Engineer: The target is 6-carboxy-5,6,7,8-tetrahydropterin synthase from Armatimonadota, and the binder is an antibody Fv.

Target sequence: MFEIRVEKTIACAHRLFDYNGPCEELHGHNYRIEVAYAGTELDRFGMLIDFTDVKRVFNGVLETLDHKYLNDLPAFKDLSPSAENIAKHVYDELKRETFERGTLVSVSVWETPTQVAVYRE

Starting design: VH: EVQLVESGGGLVRPGRSLRLSCTVSGFTVSKYLISWVRQAPGKGLEWISFINDKRDGSTKEYAASVKGRFTISRDDSKNIAYLQMNSLKTEDTAVYYCTRYGWELDPKKIVYLKVVWGQGTTVTVSS VL: DIQMTQSPSSLSASVGDRVTITCRTSQDIDGSLAWYQQKPGKAPKLLIFDASYLQTGVPSRFSGSGSGTVFTLTISSLQPEDFAAYYCQQEYNGPWTFGQGTRLEIK

What is the site like?

Analyst: Mostly loops and strands, including the stretches E25 to N30 and D66 to Y69. Target residues have no prefix, while H: and L: mark the binder's heavy and light chains, each numbered sequentially. All structures and outcomes here are a model's predictions, plausible but unmeasured.

Engineer: The first step changes CDR-H1: K to P at position H:31 and Y to D at H:32. The lysine has no steady contact, while the tyrosine hydrogen-bonds to E25. Does binding survive intact?

Analyst: No, it is predicted to weaken sharply, with no reliable pose, so the start remains our working design. Aspartate may repel E25, and proline may distort the loop.

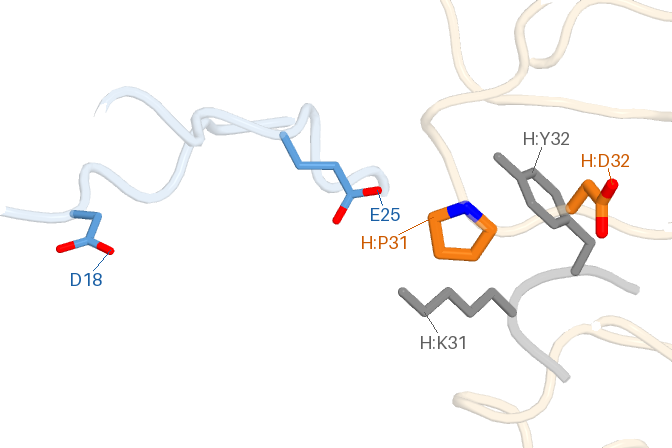
Mutations to H:P31 and H:D32 near D18 and E25, with old side chains gray, new ones orange and target residues blue. Only one of the repeated predictions is pictured each time, with dashes for its possible hydrogen bonds; some don't hold up in repeat predictions, and the text doesn't count them.

Engineer: H:D56 in CDR-H2 rests against P113. H:V111 in CDR-H3 nestles among A11, C12, A13, H67 and K68, bonding backbone to backbone with H67. Do D to Y at position H:56 and V to L at H:111 tend to improve or spoil binding?

Analyst: They spoil it badly in the prediction, leaving no trustworthy placement. Either larger side chain might crowd its neighbours.

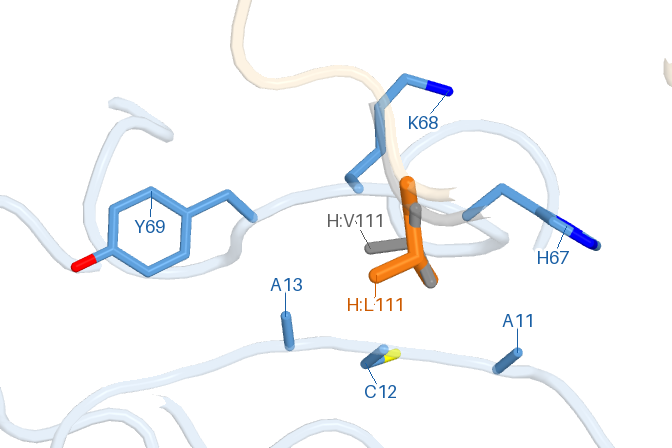
V to L at H:111, beside A11 to A13 and H67 to Y69.

Engineer: Take K to N at position H:109 and V to Q at H:111. The lysine lies against Y69 and forms a salt bridge with D72. Would binding be unaffected?

Analyst: No, predicted binding drops steeply, and the pose is uncertain. Losing the charge pair and putting an amide in valine's snug space could both hurt.

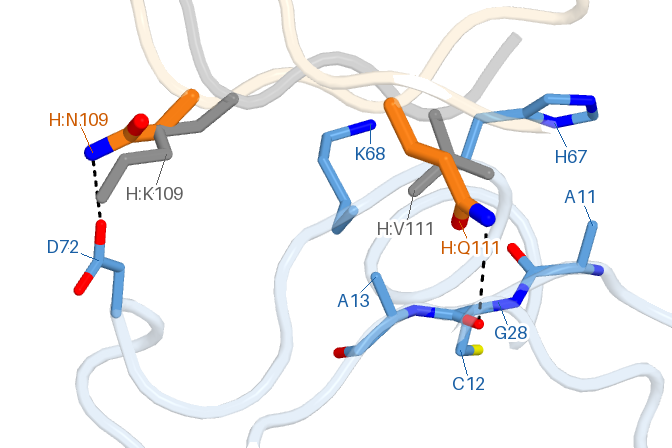
Mutations to H:N109 and H:Q111, with A11, H67, K68 and D72.

Engineer: H:E104 only grazes G28, while H:L105 sits against L26 and Y69. With E to I at position H:104 and L to F at H:105, does the binder hold on differently?

Analyst: Yes, it is expected to lose much of its hold. No dependable pose shows why, though phenylalanine may fit poorly between L26 and Y69.

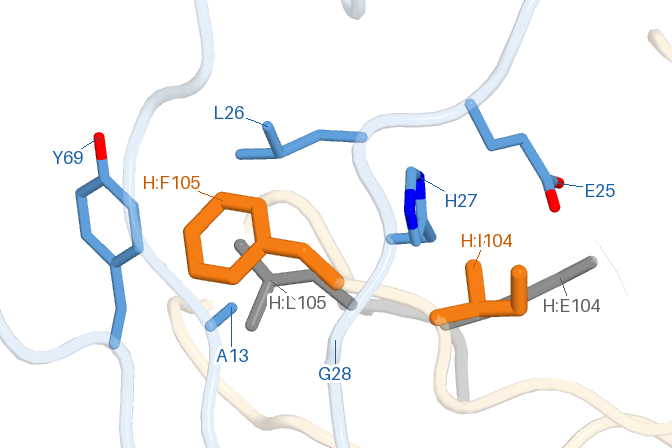
Mutations to H:I104 and H:F105, near L26, G28 and Y69.

Engineer: H:W103 touches A11, G28, H29, N30 and H67, hydrogen-bonding to N30 and the G28 backbone. Does binding survive W to Y at position H:103, with V to A at H:111?

Analyst: No, modelled binding weakens greatly, without a convincing pose. Shrinking both residues probably leaves the centre of the interface underfilled.

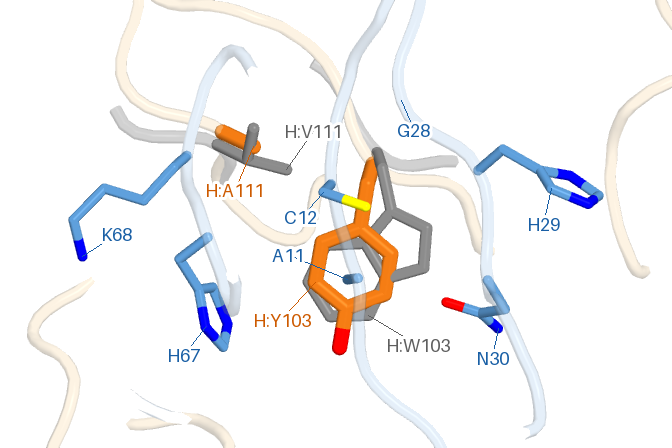
Mutations to H:Y103 and H:A111, among A11, G28, N30 and H67.

Engineer: Still in the starting design, H:R55 hydrogen-bonds to H29 and pairs with E111, while L:D30 in CDR-L1 pairs with K8. Do R to L at position H:55 and D to F at L:30 improve or spoil binding?

Analyst: They improve predicted binding, and both enter the working design. The pose shifts: H:L55 meets Y19 and H27, while L:F30 lies against E7 and R32 and bonds through its backbone to T9. H:D56 gains hydrogen bonds to H27 and H29, but H:W103 loses its bonds to G28 and N30. The new contacts apparently outweigh the losses.

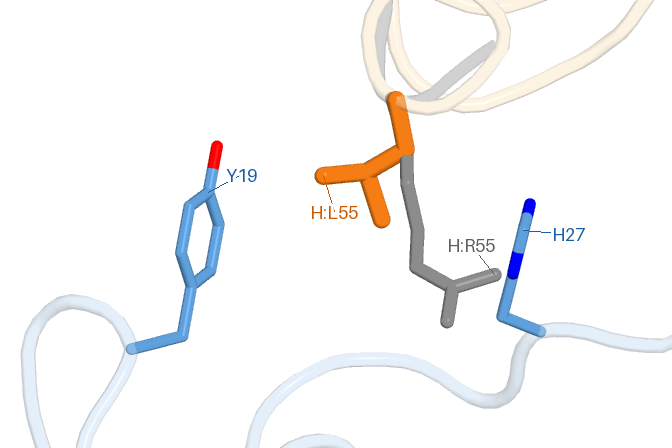
R to L at H:55 near Y19 and H27, with the earlier binder overlaid on the variant's pose.

Engineer: H:K31 now forms a salt bridge with E25, and H:I110 brushes H67 and K68. Is it true that K to Q at position H:31 and I to F at H:110 leave binding unaffected?

Analyst: No, computed binding rises, and both are kept. H:Q31 still touches E25 and H:F110 settles against H67, though H:L105 leaves L26. Aromatic packing on the histidine may help, but neither mutation is tested alone.

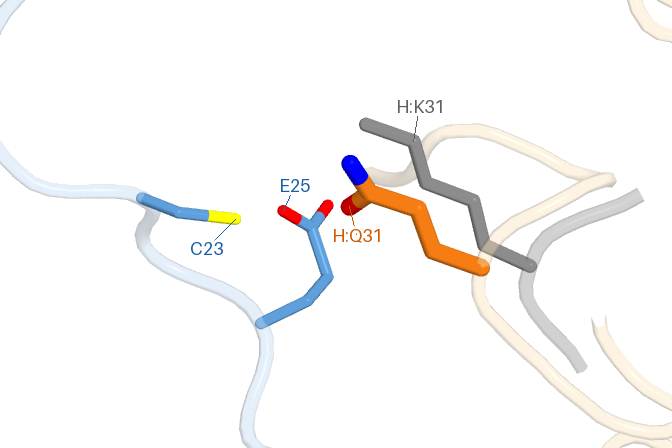
K to Q at H:31, beside C23 and E25.

Engineer: Suppose we swap Q to D at position H:31, W to Y at H:103 and V to D at H:111. The glutamine touches E25, the tryptophan A11, G28 and N30, and the valine A13 and H67 to Y69. Does the hold change?

Analyst: Yes, the predicted hold is far weaker, with no credible pose. Burying a charge in valine's place is probably costly, as is setting an acid beside E25.

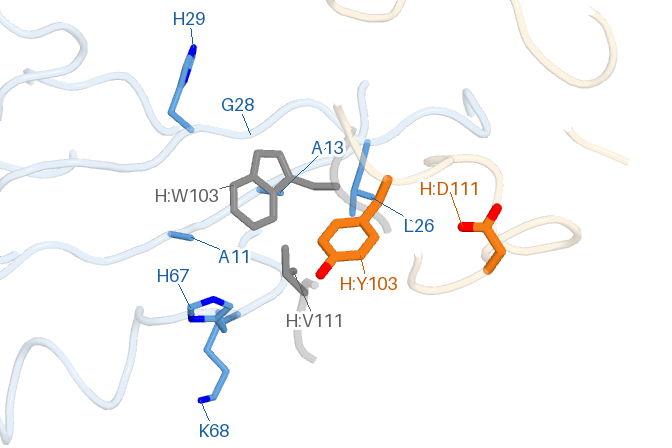
Mutations to H:Y103 and H:D111 near A11, G28 and H67, overlaid on the earlier pose.

Engineer: Does binding survive V to L at position H:111, this time with G to E at L:31, where glycine has no steady partner?

Analyst: No, it weakens in the model, so neither is kept. Leucine retains the backbone bond to H67, and the glutamate only skims K8 and T9. Hydrogen bonds from L:F30 to T9 and L:D50 to N30 disappear, suggesting that added bulk nudges the light chain aside.

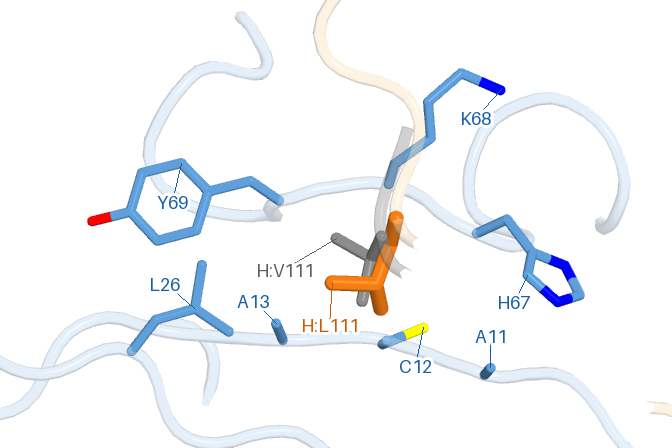
V to L at H:111, with A11 to A13, L26 and H67.

Engineer: H:D56 hydrogen-bonds to H27 and H29, close to the like-charged E111. Does D to M at position H:56, with W to T at H:103, improve or spoil binding?

Analyst: It is predicted to spoil it severely, and the placement becomes unreliable. Methionine is unlikely to replace those bonds, and threonine offers far less surface than tryptophan.

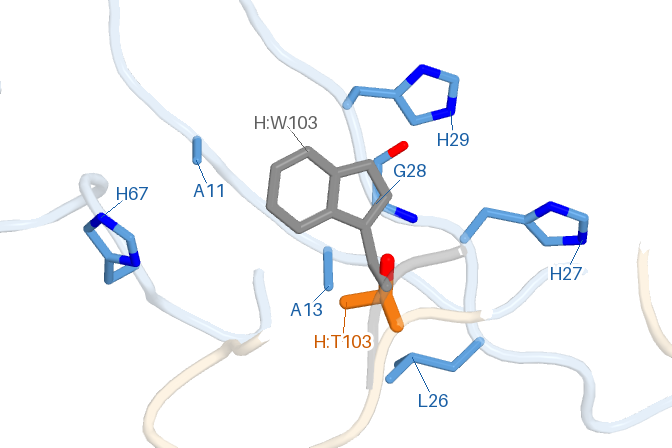
W to T at H:103, near A11, G28, H29 and H67.

Engineer: H:Y32 touches E25, L:D50 hydrogen-bonds to N30 and H67, and L:Y92 in CDR-L3 leans on P113. Would Y to E at position H:32, D to E at L:50 and Y to T at L:92 leave binding unaffected?

Analyst: No, expected binding falls a long way, with no clear pose. Losing two aromatic contacts and adding an acid near E25 are plausible causes.

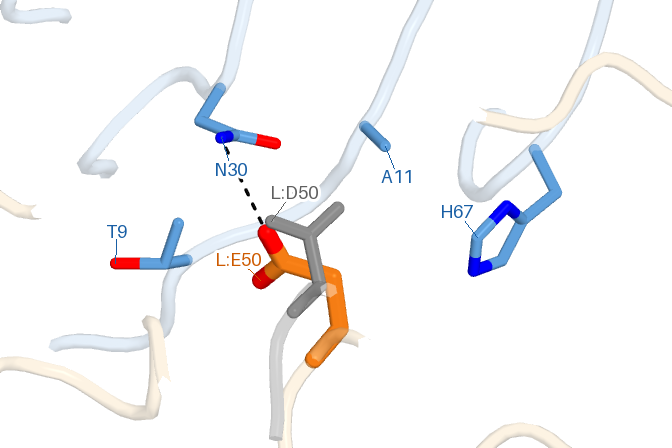
D to E at L:50, with T9, A11, N30 and H67.

Engineer: H:T28 has no stable contact. With T to W at position H:28 and Y to S at L:92, beside P113, does the binder hold on differently?

Analyst: Yes, its modelled hold is much poorer. H:W28 reaches P22, but L:S92 hardly meets P113. Aromatic rings stack well on proline, so that loss may matter, though the contacts scarcely explain so large a drop.

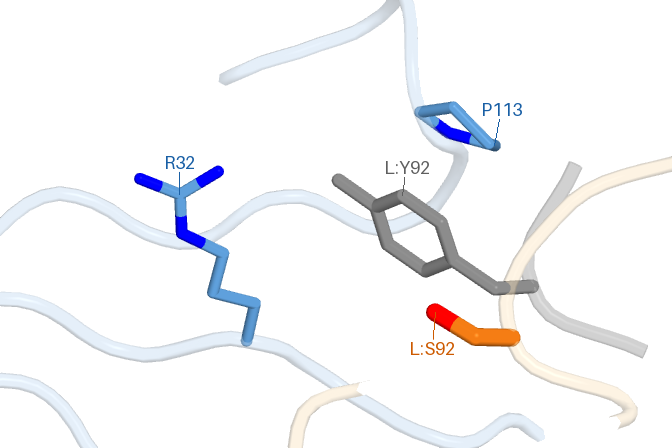
Y to S at L:92, near R32 and P113.

Engineer: H:L55 currently touches L16 and H27, H:G57 has no steady partner, and L:F30 contacts E7, T9 and R32. Does binding survive L to R at position H:55, G to E at H:57 and F to D at L:30?

Analyst: Yes, and it is predicted to improve, so all three join the working design. The pose shifts, the two reversions restore the salt bridges to E111 and K8, and H:W103 regains its backbone bond to G28. H:E57 lies along T112 to T114, hydrogen-bonding to both threonines. That added anchor may be why the original charged residues now pay off.

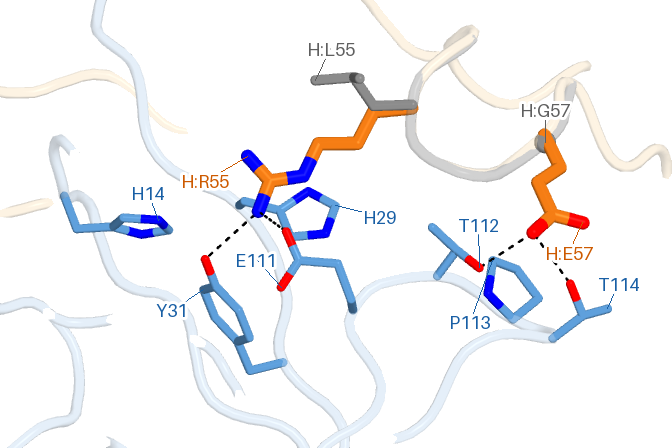
Mutations to H:R55 and H:E57 near H29, Y31 and E111 to T114, with the earlier binder overlaid on the variant's pose.

Engineer: H:R55 now bonds to H29, Y31 and E111, H:W103 to G28 and N30, and H:K109 to D72. Do R to G at position H:55, W to N at H:103 and K to R at H:109 improve or spoil binding?

Analyst: They greatly spoil computed binding, and no firm pose emerges. Stripping two large anchors seems a likelier cause than the swap that preserves charge.

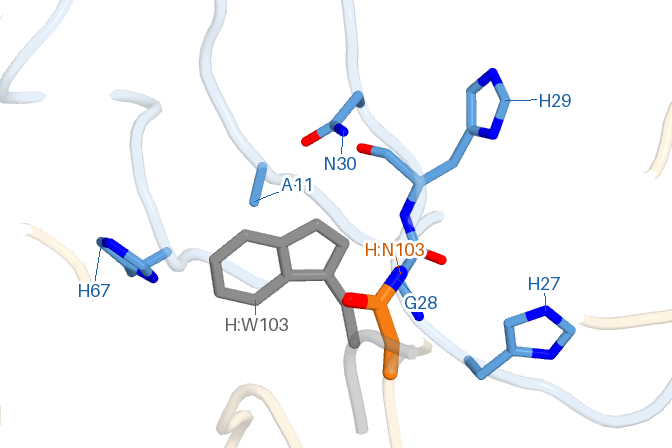
W to N at H:103 near G28 to N30 and H67, overlaid on the earlier pose.

Engineer: Consider D to E at position H:56, E to D at H:57 and F to M at H:110. The old residues touch P113, T112 to T114, and H67, respectively. Would binding be unaffected?

Analyst: No, predicted binding drops. Both acids touch P113, but H:D57 lacks the threonine bonds, probably because it is too short. H:M110 only grazes H67 and K68.

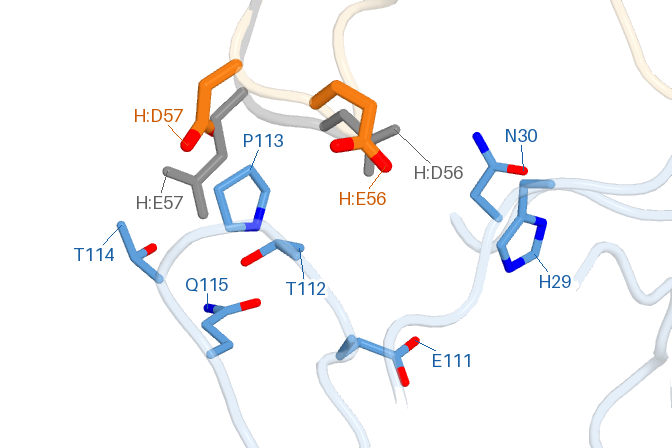
Mutations to H:E56 and H:D57, beside T112, P113 and T114.

Engineer: H:Y32 hydrogen-bonds to E25, and L:G31 has no lasting contact. With Y to W at position H:32 and G to E at L:31, does the hold change?

Analyst: Yes, the binder is predicted to hold on better, and both are kept. H:W32 bonds to E25 and also rests on H27, while L:E31 forms a second salt bridge to K8. This glutamate hardly reached K8 in the earlier pose, so its value may depend on context.

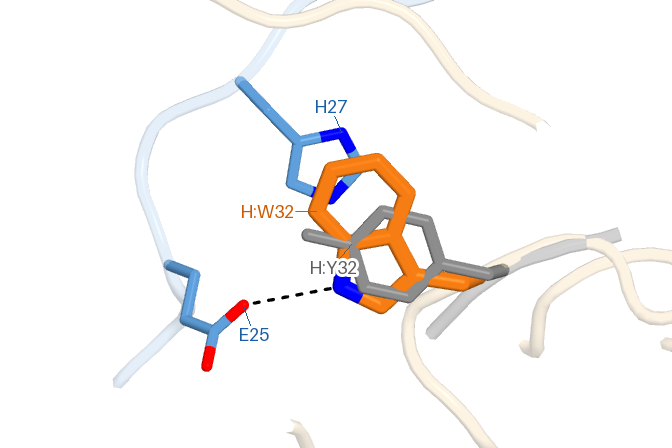
Y to W at H:32, beside E25 and H27.

Engineer: Which design is best overall?

Analyst: That one, with far better predicted binding than the start and a confidently modelled interface. It carries the new residues H:Q31, H:W32, H:E57, H:F110 and L:E31.

Final design: VH: EVQLVESGGGLVRPGRSLRLSCTVSGFTVSQWLISWVRQAPGKGLEWISFINDKRDESTKEYAASVKGRFTISRDDSKNIAYLQMNSLKTEDTAVYYCTRYGWELDPKKFVYLKVVWGQGTTVTVSS VL: DIQMTQSPSSLSASVGDRVTITCRTSQDIDESLAWYQQKPGKAPKLLIFDASYLQTGVPSRFSGSGSGTVFTLTISSLQPEDFAAYYCQQEYNGPWTFGQGTRLEIK

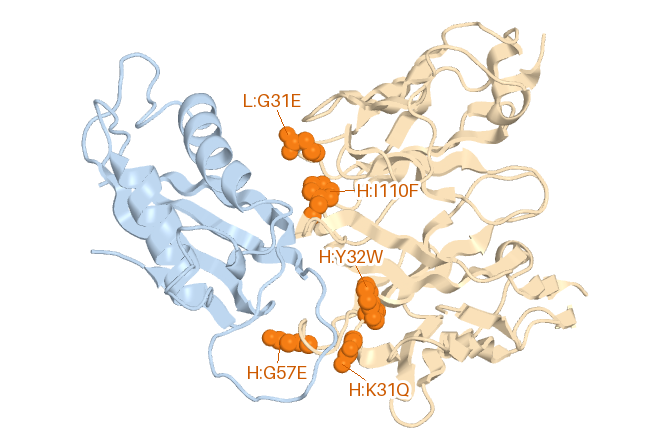
The final complex, target pale blue and binder pale orange, with side chains that differ from the start as orange spheres.

Engineer: What does this target want from a binder?

Analyst: The predictions favor a hydrophobic CDR-H3 centre: tryptophan at H:103 against G28 and H29, compact valine at H:111 by A11 and H67, leucine at H:105 against L26 and Y69, and an aromatic at H:110 on H67. L:F49, L:D50 and L:Y53 also surround H67.

Around that centre they favor complementary polar partners: H:R55 for E111, H:K109 for D72, and acids at L:30 and L:31 for K8. Glutamate at H:57 reaches T112 and T114, while glutamine at H:31 and a hydrogen-bonding aromatic at H:32 suit the E25 loop.

They disfavor shrinking H:W103 or L:Y92, replacing H:V111, shortening H:E57 and placing acids near E25. Since every step combines mutations, these individual preferences remain inferences.